# Reshaping an antibody against a helix and loop of adenylate kinase

A leucine on a surface loop, beside a helix lined with charged side chains, was the most distinctive residue of this site. The target was an archaeal adenylate kinase (UniProt Q9V1V9), and the binder was an antibody Fv.

Target sequence: MSFVVIITGIPGVGKSTITRLALQRTKAKFKLINFGDLMFEEAVKAGLVNHRDEMRKLPLEIQRDLQMKVAKKISEMARQQPILLDTHATIKTPHGYLLGLPYEVIKTLNPNFIVIIEATPSEILGRRLRDLKRDRDVETEEQIQRHQDLNRAAAIAYAMHSNALIKIIENHEDKGLEEAVNELVEILDLAVKEYA

Starting design: VH: QVQLVQSGAEVKKPGASVKVSCETSGYTFTSYGISWVRQAPGHGLEWMGWISAYNGNTNYAQKLQGRVTMTTDTSTSTAYMELRSLRSDDTAVYYCARDRFYYYGMDVWGQGTLVTVSS VL: DIQMTQSPSSVSASVGDRVTITCRASQGISSWLAWFQHKPGKAPKLLIYAASSLQSGVPSRFSGSGSGTDFTLTISSLQPEDFATYYCQQYDSYPYTFGQGTRLEIK

Co-folded model of the target and the binder:
């Protein structure tokens, strides 16, 4: 008995707002977990890092071991309570996009849904420019679209290794927020049956 | 093939120090930690401490605090454990182990080093 | 420090028997428990990590279960090579600690 929903979206799609509002409205008592936050917590406990900036410098082997530990912790929590898992499906690097979760991690998480929050590249760019006070990570609209395409492709690949259903939720600036929140609430409410 | 090969047996007097080496091969030394575990005659296993080969951070068992130092040499892929102010109850077999304790634990062990402390 | 208490201290059993060994932590350790097999003259060998996950190369007759404070190692059908001392070890928090050990002897 478990219910795990992965929610993903590139920066600027409005994921945090949609998540907060949906959690207020759903009938189910979800626990919101950020995968990266747990990764950092475990790395600190293990004495590997002191600051979040050090996480990306860890050897890949260490990162994979930490991912397995975090996945195991989340799967255990999911036996007691439905989980909404906030994570990045892809990570942009100077040399390409890194897929964030290996097969063994996805298998351990065993998600029921992978929810992808999307918006148009121009909407995403506009939100980033209004909200972000930096920096060196500015993407063009074409780069944003490629990043969204790869994020969707990564989510599909993760679904192929699990029983998860994929749901794409569009968050457009005109009236789209309420519709996006309602679509997410419909998914989250399915958890009531799993814990009844 | 992952291997941890330890230095040979030692006989010491009370008050002396001992430094045991643990030479590793078959994996990326700087990706994991090394735990040290000892077993005195007639007793169980006792965890002594841990060192990260990635950044040199350590954590020592409280009862050994102040008497133990763990170090690494990345150029030779070797870990060291030094125990000072030896007492007769430090007589034990000392093991090193590759430590993936974040999830996978102490998965590969050295052959052990007997340290005898006698007057 | 988290104390790990194993039971029984020793057990005599025959080839083919089912044996269970228990381990109790003095406080919650979630699933961060490992089981080791130790034979005279050899290094300890990891059997089970994360309470229930079987280490690569370990026979499937070994299994682990439990969460929180109470954990069990089960050997479903003893083989001659299984006579050894078994240790549980918590790795939830420093200092990591072992149980006192359980000696499994041939009857």
């Amino acid at each position: 008995m478990s219910f795990v929903v992965i929610i993903t979206g590139i920066p600027g799609v409005g994921k945090s707002t949609i998540t907060r509002l949906a959690l207020q409205r759903t009938k189910a008592k979800f626990k919101l977990i950020n995968f990266g936050d747990l990764m950092f917590e475990e790395a600190v406990k293990a004495g590997l890092v002191n600051h979040r900036d050090e996480m990306r410098k860890l050897p890949l082997e260490i990162q994979r071991d930490l991912q397995m530990k975090v996945a195991k912790k989340i799967s255990e929590m999911a036996r007691q309570q439905p989980i909404l898992l906030d994570t990045h499906a892809t990570i942009k690097t100077p040399h390409g996009y890194l897929l964030g979760l290996p097969y063994e991690v996805i298998k351990t998480l065993n998600p029921n849904f992978i929810v992808i929050i999307e918006a148009t590249p121009s909407e995403i760019l506009g939100r980033r420019l209004r909200d972000l006070k930096r920096d060196r990570d500015v993407e063009t609209e074409e780069q944003i679209q490629r990043h969204q395409d790869l994020n969707r492709a990564a989510a599909i690949a993760y679904a192929m290794h699990s029983n998860a259903l994929i749901k794409i939720i569009e968050n457009h600036e005109d009236k789209g927020l309420e519709e996006a929140v309602n679509e997410l609430v419909e998914i989250l409410d399915l958890a009531v049956k799993e814990y009844a | 093939q992952v291997q941890l090969v330890q230095s040979g047996a030692e006989v010491k007097k009370p008050g002396a120090s001992v430094k045991v080496s643990c030479e590793t091969s078959g994996y990326t030394f700087t990706s994991y930690g090394i735990s040290w575990v000892r077993q005195a005659p007639g007793h169980g296993l006792e965890w002594m401490g841990w060192i990260s080969a990635y950044n040199g951070n350590t954590n020592y068992a409280q009862k050994l605090q102040g008497r133990v130092t763990m170090t690494t040499d990345t150029s030779t892929s070797t870990a060291y454990m030094e125990l000072r102010s030896l007492r007769s109850d430090d007589t034990a077999v000392y093991y090193c182990a590759r430590d993936r304790f974040y999830y996978y634990g102490m998965d590969v062990w050295g052959q052990g080093t007997l340290v005898t402390v006698s007057s | 420090d988290i104390q790990m208490t194993q039971s029984p201290s020793s057990v005599s059993a025959s080839v083919g028997d089912r044996v269970t060994i228990t381990c109790r932590a003095s406080q919650g350790i979630s699933s961060w428990l490992a089981w080791f097999q130790h034979k005279p003259g050899k290094a300890p060998k990891l059997l089970i990590y994360a309470a229930s996950s079987l280490q690569s190369g370990v026979p499937s007759r070994f299994s682990g279960s439990g969460s929180g404070t109470d954990f069990t190692l089960t050997i479903s059908s003893l083989q001659p090579e299984d006579f050894a001392t078994y240790y549980c070890q918590q790795y939830d928090s420093y200092p990591y600690t072992f149980g006192q050990g359980t000696r499994l002897e041939i009857k």

All structures and outcomes here were computed, so they are plausible predictions that no measurement has confirmed. Residues are numbered sequentially along each chain, not by an antibody scheme.

In the starting design, heavy-chain Tyr102 lay against that leucine, the target's Leu48, and its neighbours Ala46, Ile62, Asp65 and Leu66. CDR-H2 reached the target's loop at Gly47, while light-chain Trp32 rested on the target's Lys69, Lys72 and Lys73.

## 1. Heavy-chain Ser31Asn + light-chain Tyr91Ala + Tyr94Phe

Predicted binding was far weaker than for the starting design, which was kept. Heavy-chain Ser31 had hydrogen-bonded to the target's Glu61, whereas neither light-chain tyrosine had a stable contact. The variant could not be placed reliably on the target, so there were no new contacts to interpret, and no single substitution could be blamed.

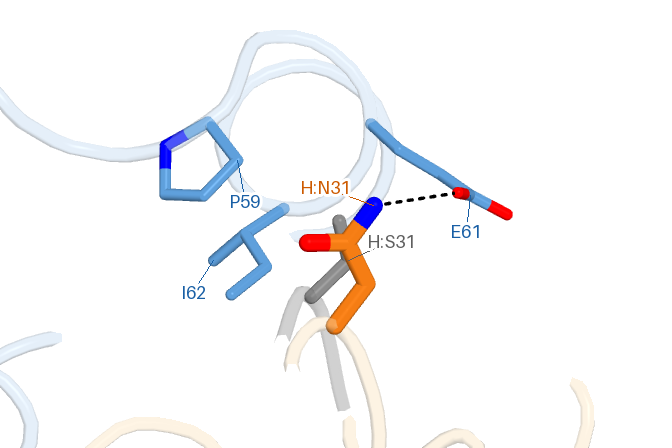
Heavy-chain Ser31Asn, with the old side chain gray, the new one orange, and the target's Pro59, Glu61 and Ile62 blue. Throughout, dashed lines are the polar contacts of just the one model drawn; the description keeps to bonds found in a majority of the models.

## 2. Heavy-chain Arg100Lys + light-chain Tyr91Ala + Tyr94Phe

This combination also sharply reduced predicted binding and was dropped. Heavy-chain Arg100 had formed a salt bridge with the target's Asp65. Lysine keeps the charge with a shorter reach, but no trustworthy complex emerged to show whether that mattered, and the light-chain pair may have contributed.

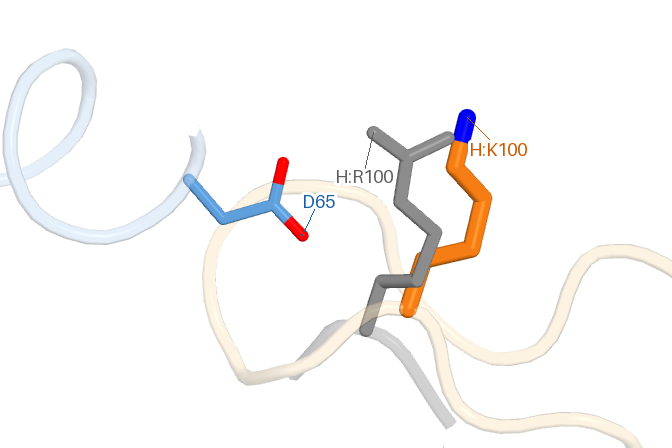
Heavy-chain Arg100Lys beside the target's Asp65.

## 3. Heavy-chain Tyr54Phe + Asn55Ser + Asn57Arg

Predicted binding improved, making this CDR-H2 variant the best design so far. Both asparagines had hydrogen-bonded to the backbone of the target's Gly47. Heavy-chain Ser55 let go, but Arg57 lay along the target's Leu48 and Val49, hydrogen-bonded to the Leu48 backbone and to Asn50, and formed a salt bridge with Glu54. Heavy-chain Phe54 kept the tyrosine's contacts with the target's Leu58, Pro59 and Ile62 and added Leu48, which heavy-chain Trp50 and Phe101 now also reached.

Arginine's long aliphatic stem and charged tip seemed well suited to this partly hydrophobic, partly polar loop, although its contribution was not isolated.

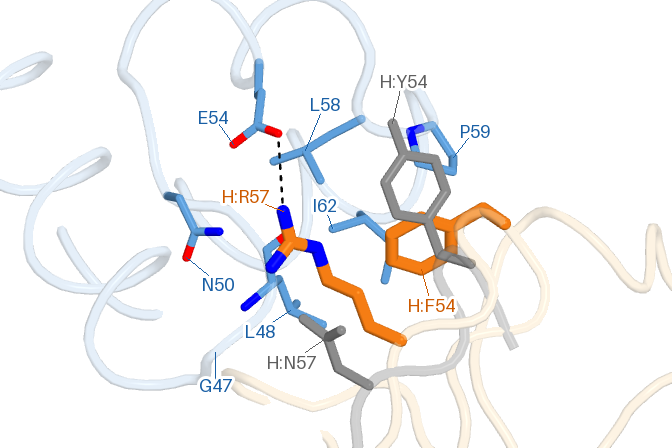
Heavy-chain Tyr54Phe and Asn57Arg with the target's Gly47, Leu48, Asn50, Glu54, Leu58, Pro59 and Ile62.

## 4. Light-chain Ser31Tyr + Tyr94Phe

Against variant 3, predicted binding was much weaker, and the pair was discarded. Light-chain Ser31 had touched the target's Lys72 and hydrogen-bonded to Glu76, while light-chain Tyr94 had rested on the target's Ala46 and bonded to its backbone. A bulky ring replacing the serine may have crowded the helix, but the modelled arrangement was too uncertain to tell.

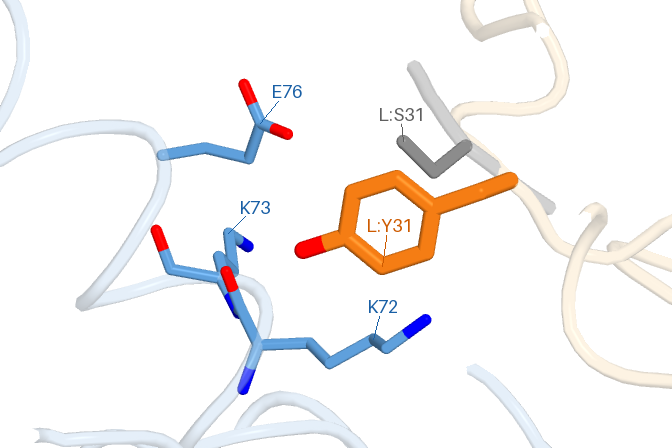
Light-chain Ser31Tyr near the target's Lys72, Lys73 and Glu76.

## 5. Heavy-chain Ser31Thr + Phe101Leu + light-chain Ala50Asp

These substitutions greatly reduced predicted binding, leaving variant 3 in place. Heavy-chain Ser31 had bonded to the target's Glu61, heavy-chain Phe101 had covered its Leu48 and Ile62, and light-chain Ala50 had sat against its Lys72. Aspartate beside lysine looks attractive, but burying a carboxylate can cost more than the pairing returns. With no dependable structure for the variant, that remained a conjecture.

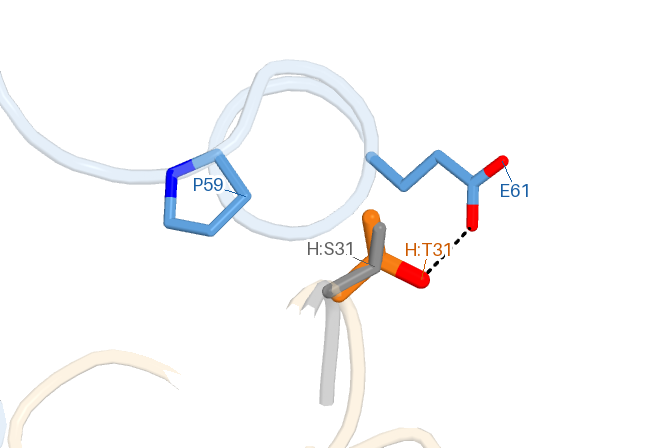
Heavy-chain Ser31Thr beside the target's Pro59 and Glu61.

## 6. Heavy-chain Gly33Leu + Ser52Thr + light-chain Tyr94Phe

Predicted binding was slightly stronger, and all three were carried forward. Heavy-chain Leu33 grazed the target's Ile62, where glycine had made no lasting contact, and heavy-chain Thr52 brushed the target's Leu48 as serine had. Light-chain Phe94 stayed on the target's Ala46 without the hydrogen bond, so this substitution was tolerable in the present company.

Heavy-chain Phe101 spread onto the target's Ala46, Asp65 and Leu66, while the losses included the salt bridge from heavy-chain Arg100 to Asp65. Added hydrophobic contact may have narrowly outweighed them.

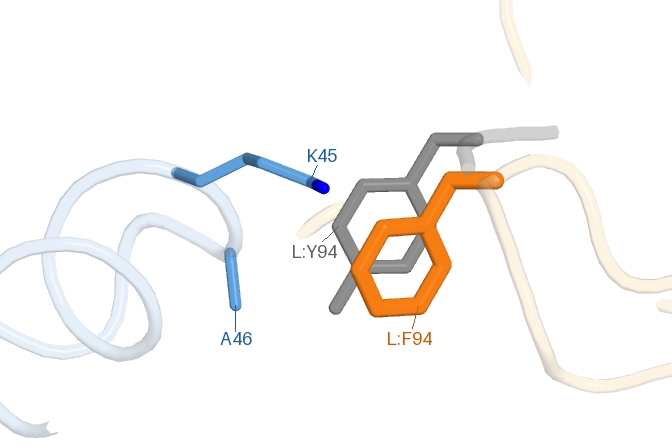
Light-chain Tyr94Phe with the target's Lys45 and Ala46.

## 7. Heavy-chain Phe101Leu + light-chain Ala34Asn + Tyr91Ala + Tyr96Trp

A slight improvement in predicted binding made this the best design so far. Heavy-chain Leu101 covered less than phenylalanine, retaining only the target's Asp65 and Leu66. Light-chain Asn34 and Trp96 had no persistent target contact, and Ala91, like the tyrosine before it, only skimmed the target's Lys69.

The gains lay elsewhere: heavy-chain Leu33 settled onto the target's Ile62, heavy-chain Tyr102 onto its Leu66, and light-chain Asp92 made a backbone hydrogen bond with its Lys69. Light-chain Ser31 lost its bond to the target's Glu76. Together, the substitutions probably adjusted how the loops sat on the helix.

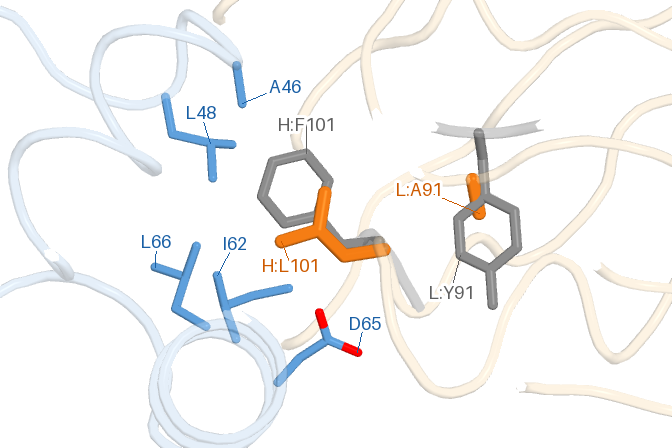
Heavy-chain Phe101Leu and light-chain Tyr91Ala with the target's Ala46, Leu48, Ile62, Asp65 and Leu66.

## 8. Heavy-chain Met106Leu

Predicted binding was essentially unchanged, so methionine stayed. Neither side chain engaged the target from this CDR-H3 position, consistent with a conservative exchange outside the contact surface.

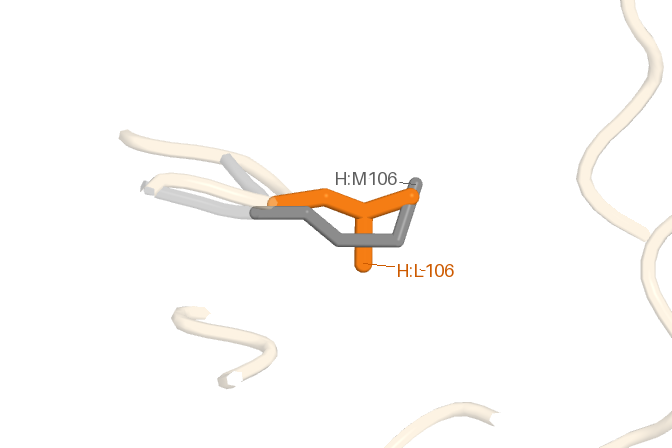
Heavy-chain Met106Leu, with no target residue near enough to draw.

## 9. Heavy-chain Ser31Val

Valine left predicted binding about level with variant 7 and was not adopted. It traded serine's hydrogen bond to the target's Glu61 for packing against Pro59 and Glu61. Heavy-chain Leu33 slipped off the target's Ile62, and heavy-chain Tyr104 lost its backbone hydrogen bond with the target's Asp65. The gains and losses apparently cancelled.

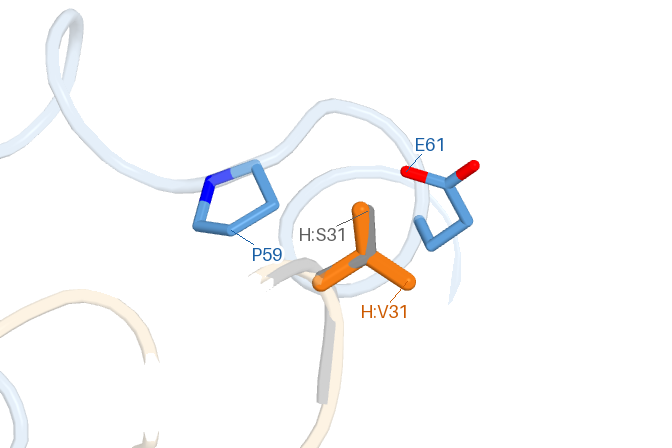
Heavy-chain Ser31Val next to the target's Pro59 and Glu61.

## 10. Heavy-chain Ser31Thr + Tyr104His + light-chain Ser93Thr

Again predicted binding hardly moved, and variant 7 remained the best design so far. Heavy-chain Thr31 leaned on the target's Glu61 without serine's hydrogen bond, and heavy-chain His104 only grazed the target's Asp65, where tyrosine had made a backbone bond. Light-chain position 93 stayed out of steady contact. Heavy-chain Arg57 gained a bond to the target's Asn50, perhaps offsetting the departure of heavy-chain Leu33 from its Ile62.

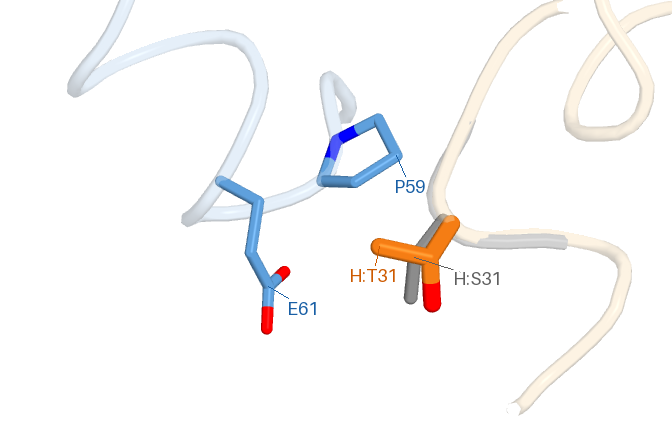
Heavy-chain Ser31Thr with the target's Pro59 and Glu61.

## 11. Heavy-chain Leu33Phe + Ala53Pro + light-chain Asn34Ala

This variant had weaker predicted binding and was set aside. Heavy-chain Phe33 reached the target's Leu48 as well as Ile62, while the other two positions had no stable contact before or after. Heavy-chain Trp50 came off the target's Leu48, suggesting that the new ring displaced it. Light-chain Asp92 lost its salt bridge with the target's Lys69, and the target's Glu61 exchanged its hydrogen bond with heavy-chain Ser31 for a salt bridge with heavy-chain Arg100.

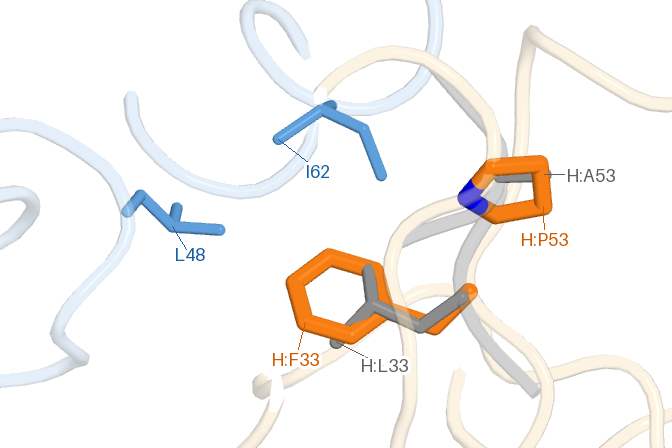
Heavy-chain Leu33Phe and Ala53Pro near the target's Leu48 and Ile62.

## 12. Heavy-chain Ser31Thr + Ala53Pro + light-chain Ser93Thr

Predicted binding improved slightly over variant 7, and these substitutions were kept. Heavy-chain Thr31 again replaced the hydrogen bond to the target's Glu61 with packing, and neither heavy-chain Pro53 nor light-chain Thr93 held the target. Heavy-chain Arg57 gave up its salt bridge with the target's Glu54 for hydrogen bonds to Asn50 and the Gly47 backbone. Proline may have stiffened CDR-H2 usefully, but variant 10, which shared both threonines, also changed heavy-chain Tyr104 and so was no clean comparison.

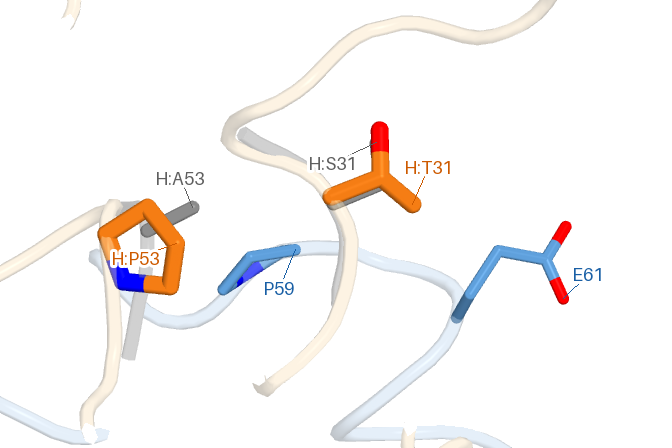
Heavy-chain Ser31Thr and Ala53Pro with the target's Pro59 and Glu61.

## 13. Heavy-chain Leu33Phe

On its own, this substitution made predicted binding far weaker than for variant 12, and leucine was retained. The ring again added the target's Leu48 to its Ile62 contact, and heavy-chain Trp50 again lost Leu48. Heavy-chain Tyr32 and Arg57 came away from the target's Glu61 and Val49, respectively. New bonds from heavy-chain Asn59 and Arg100 to the target's Gly47 and Asp65 did not compensate. Phenylalanine was probably too bulky to fit without disturbing its neighbours.

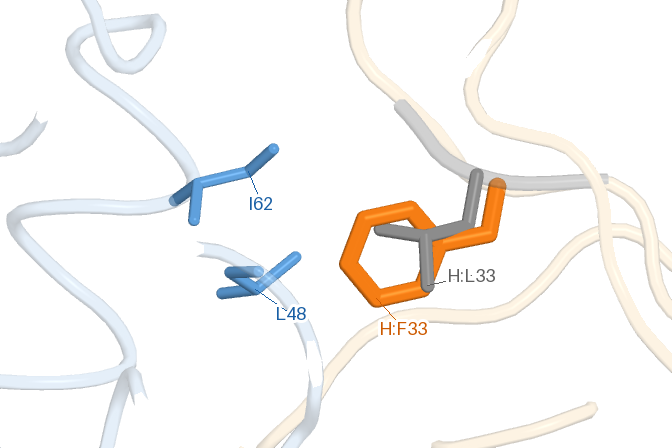
Heavy-chain Leu33Phe beside the target's Leu48 and Ile62.

## 14. Heavy-chain Leu101Lys

Lysine reduced predicted binding severely and was rejected. Leucine had lain against the target's Asp65 and Leu66, and the variant yielded no convincing placement. Although lysine could in principle pair with that aspartate, the likelier effect was to bury a charge beside the target's hydrophobic patch.

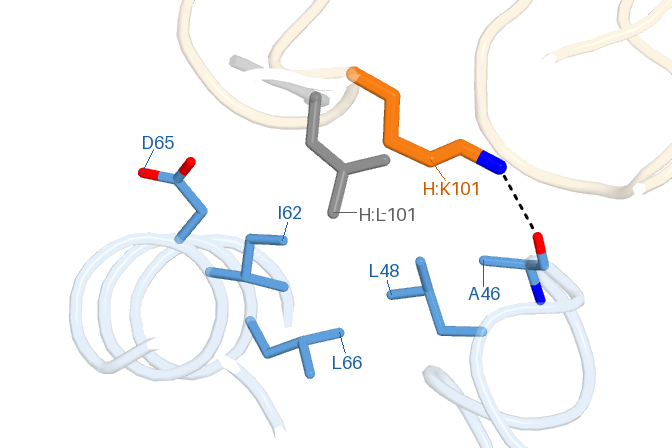
Heavy-chain Leu101Lys with the target's Ala46, Leu48, Ile62, Asp65 and Leu66.

## The final design

Variant 12 was the best overall, with a confidently modelled interface and far stronger predicted binding than the starting design. It combined the substitutions of variants 3, 6, 7 and 12.

Final design: VH: QVQLVQSGAEVKKPGASVKVSCETSGYTFTTYLISWVRQAPGHGLEWMGWITPFSGRTNYAQKLQGRVTMTTDTSTSTAYMELRSLRSDDTAVYYCARDRLYYYGMDVWGQGTLVTVSS VL: DIQMTQSPSSVSASVGDRVTITCRASQGISSWLNWFQHKPGKAPKLLIYAASSLQSGVPSRFSGSGSGTDFTLTISSLQPEDFATYYCQQADTFPWTFGQGTRLEIK

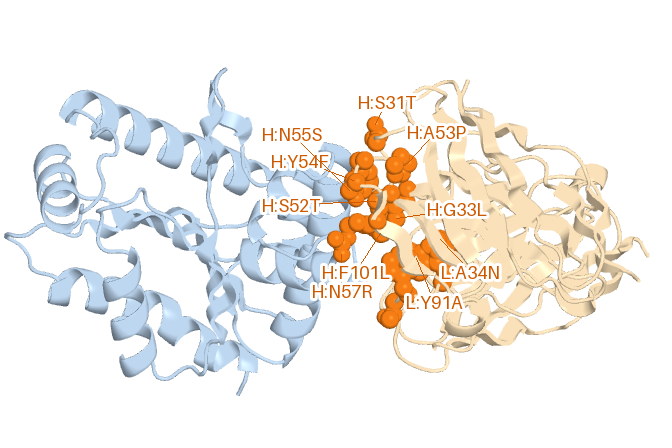
The whole final complex, with the target pale blue, the binder pale orange, and side chains that differ from the start as orange spheres.

## What this target wants from a binder

The predictions favored well-fitted hydrophobic cover for the target's Leu48, Ile62 and Leu66, supplied by heavy-chain Leu33, Trp50, Phe54, Leu101 and Tyr102. Along the target's loop from Gly47 to Asn50, the preferred designs carried a long hydrogen-bond donor, heavy-chain Arg57, while light-chain Phe94 covered the target's Ala46.

On the helix, the favored arrangement had heavy-chain Tyr102 and Tyr103 making backbone hydrogen bonds with the target's Asp65. The light chain offered aromatic Trp32 to the target's Met68, Lys69 and Lys72, acidic Asp92 to its Lys69, and small, polar Ser30 to its Glu76. These binder positions were never varied, so their roles rested on contacts alone. Heavy-chain position 31 accepted serine, threonine or valine.

The predictions argued most clearly against phenylalanine at heavy-chain position 33 and lysine at heavy-chain position 101. Light-chain Tyr31 and Asp50 and heavy-chain Asn31 and Lys100 were only suspects, because each appeared alongside substitutions that proved acceptable in other combinations.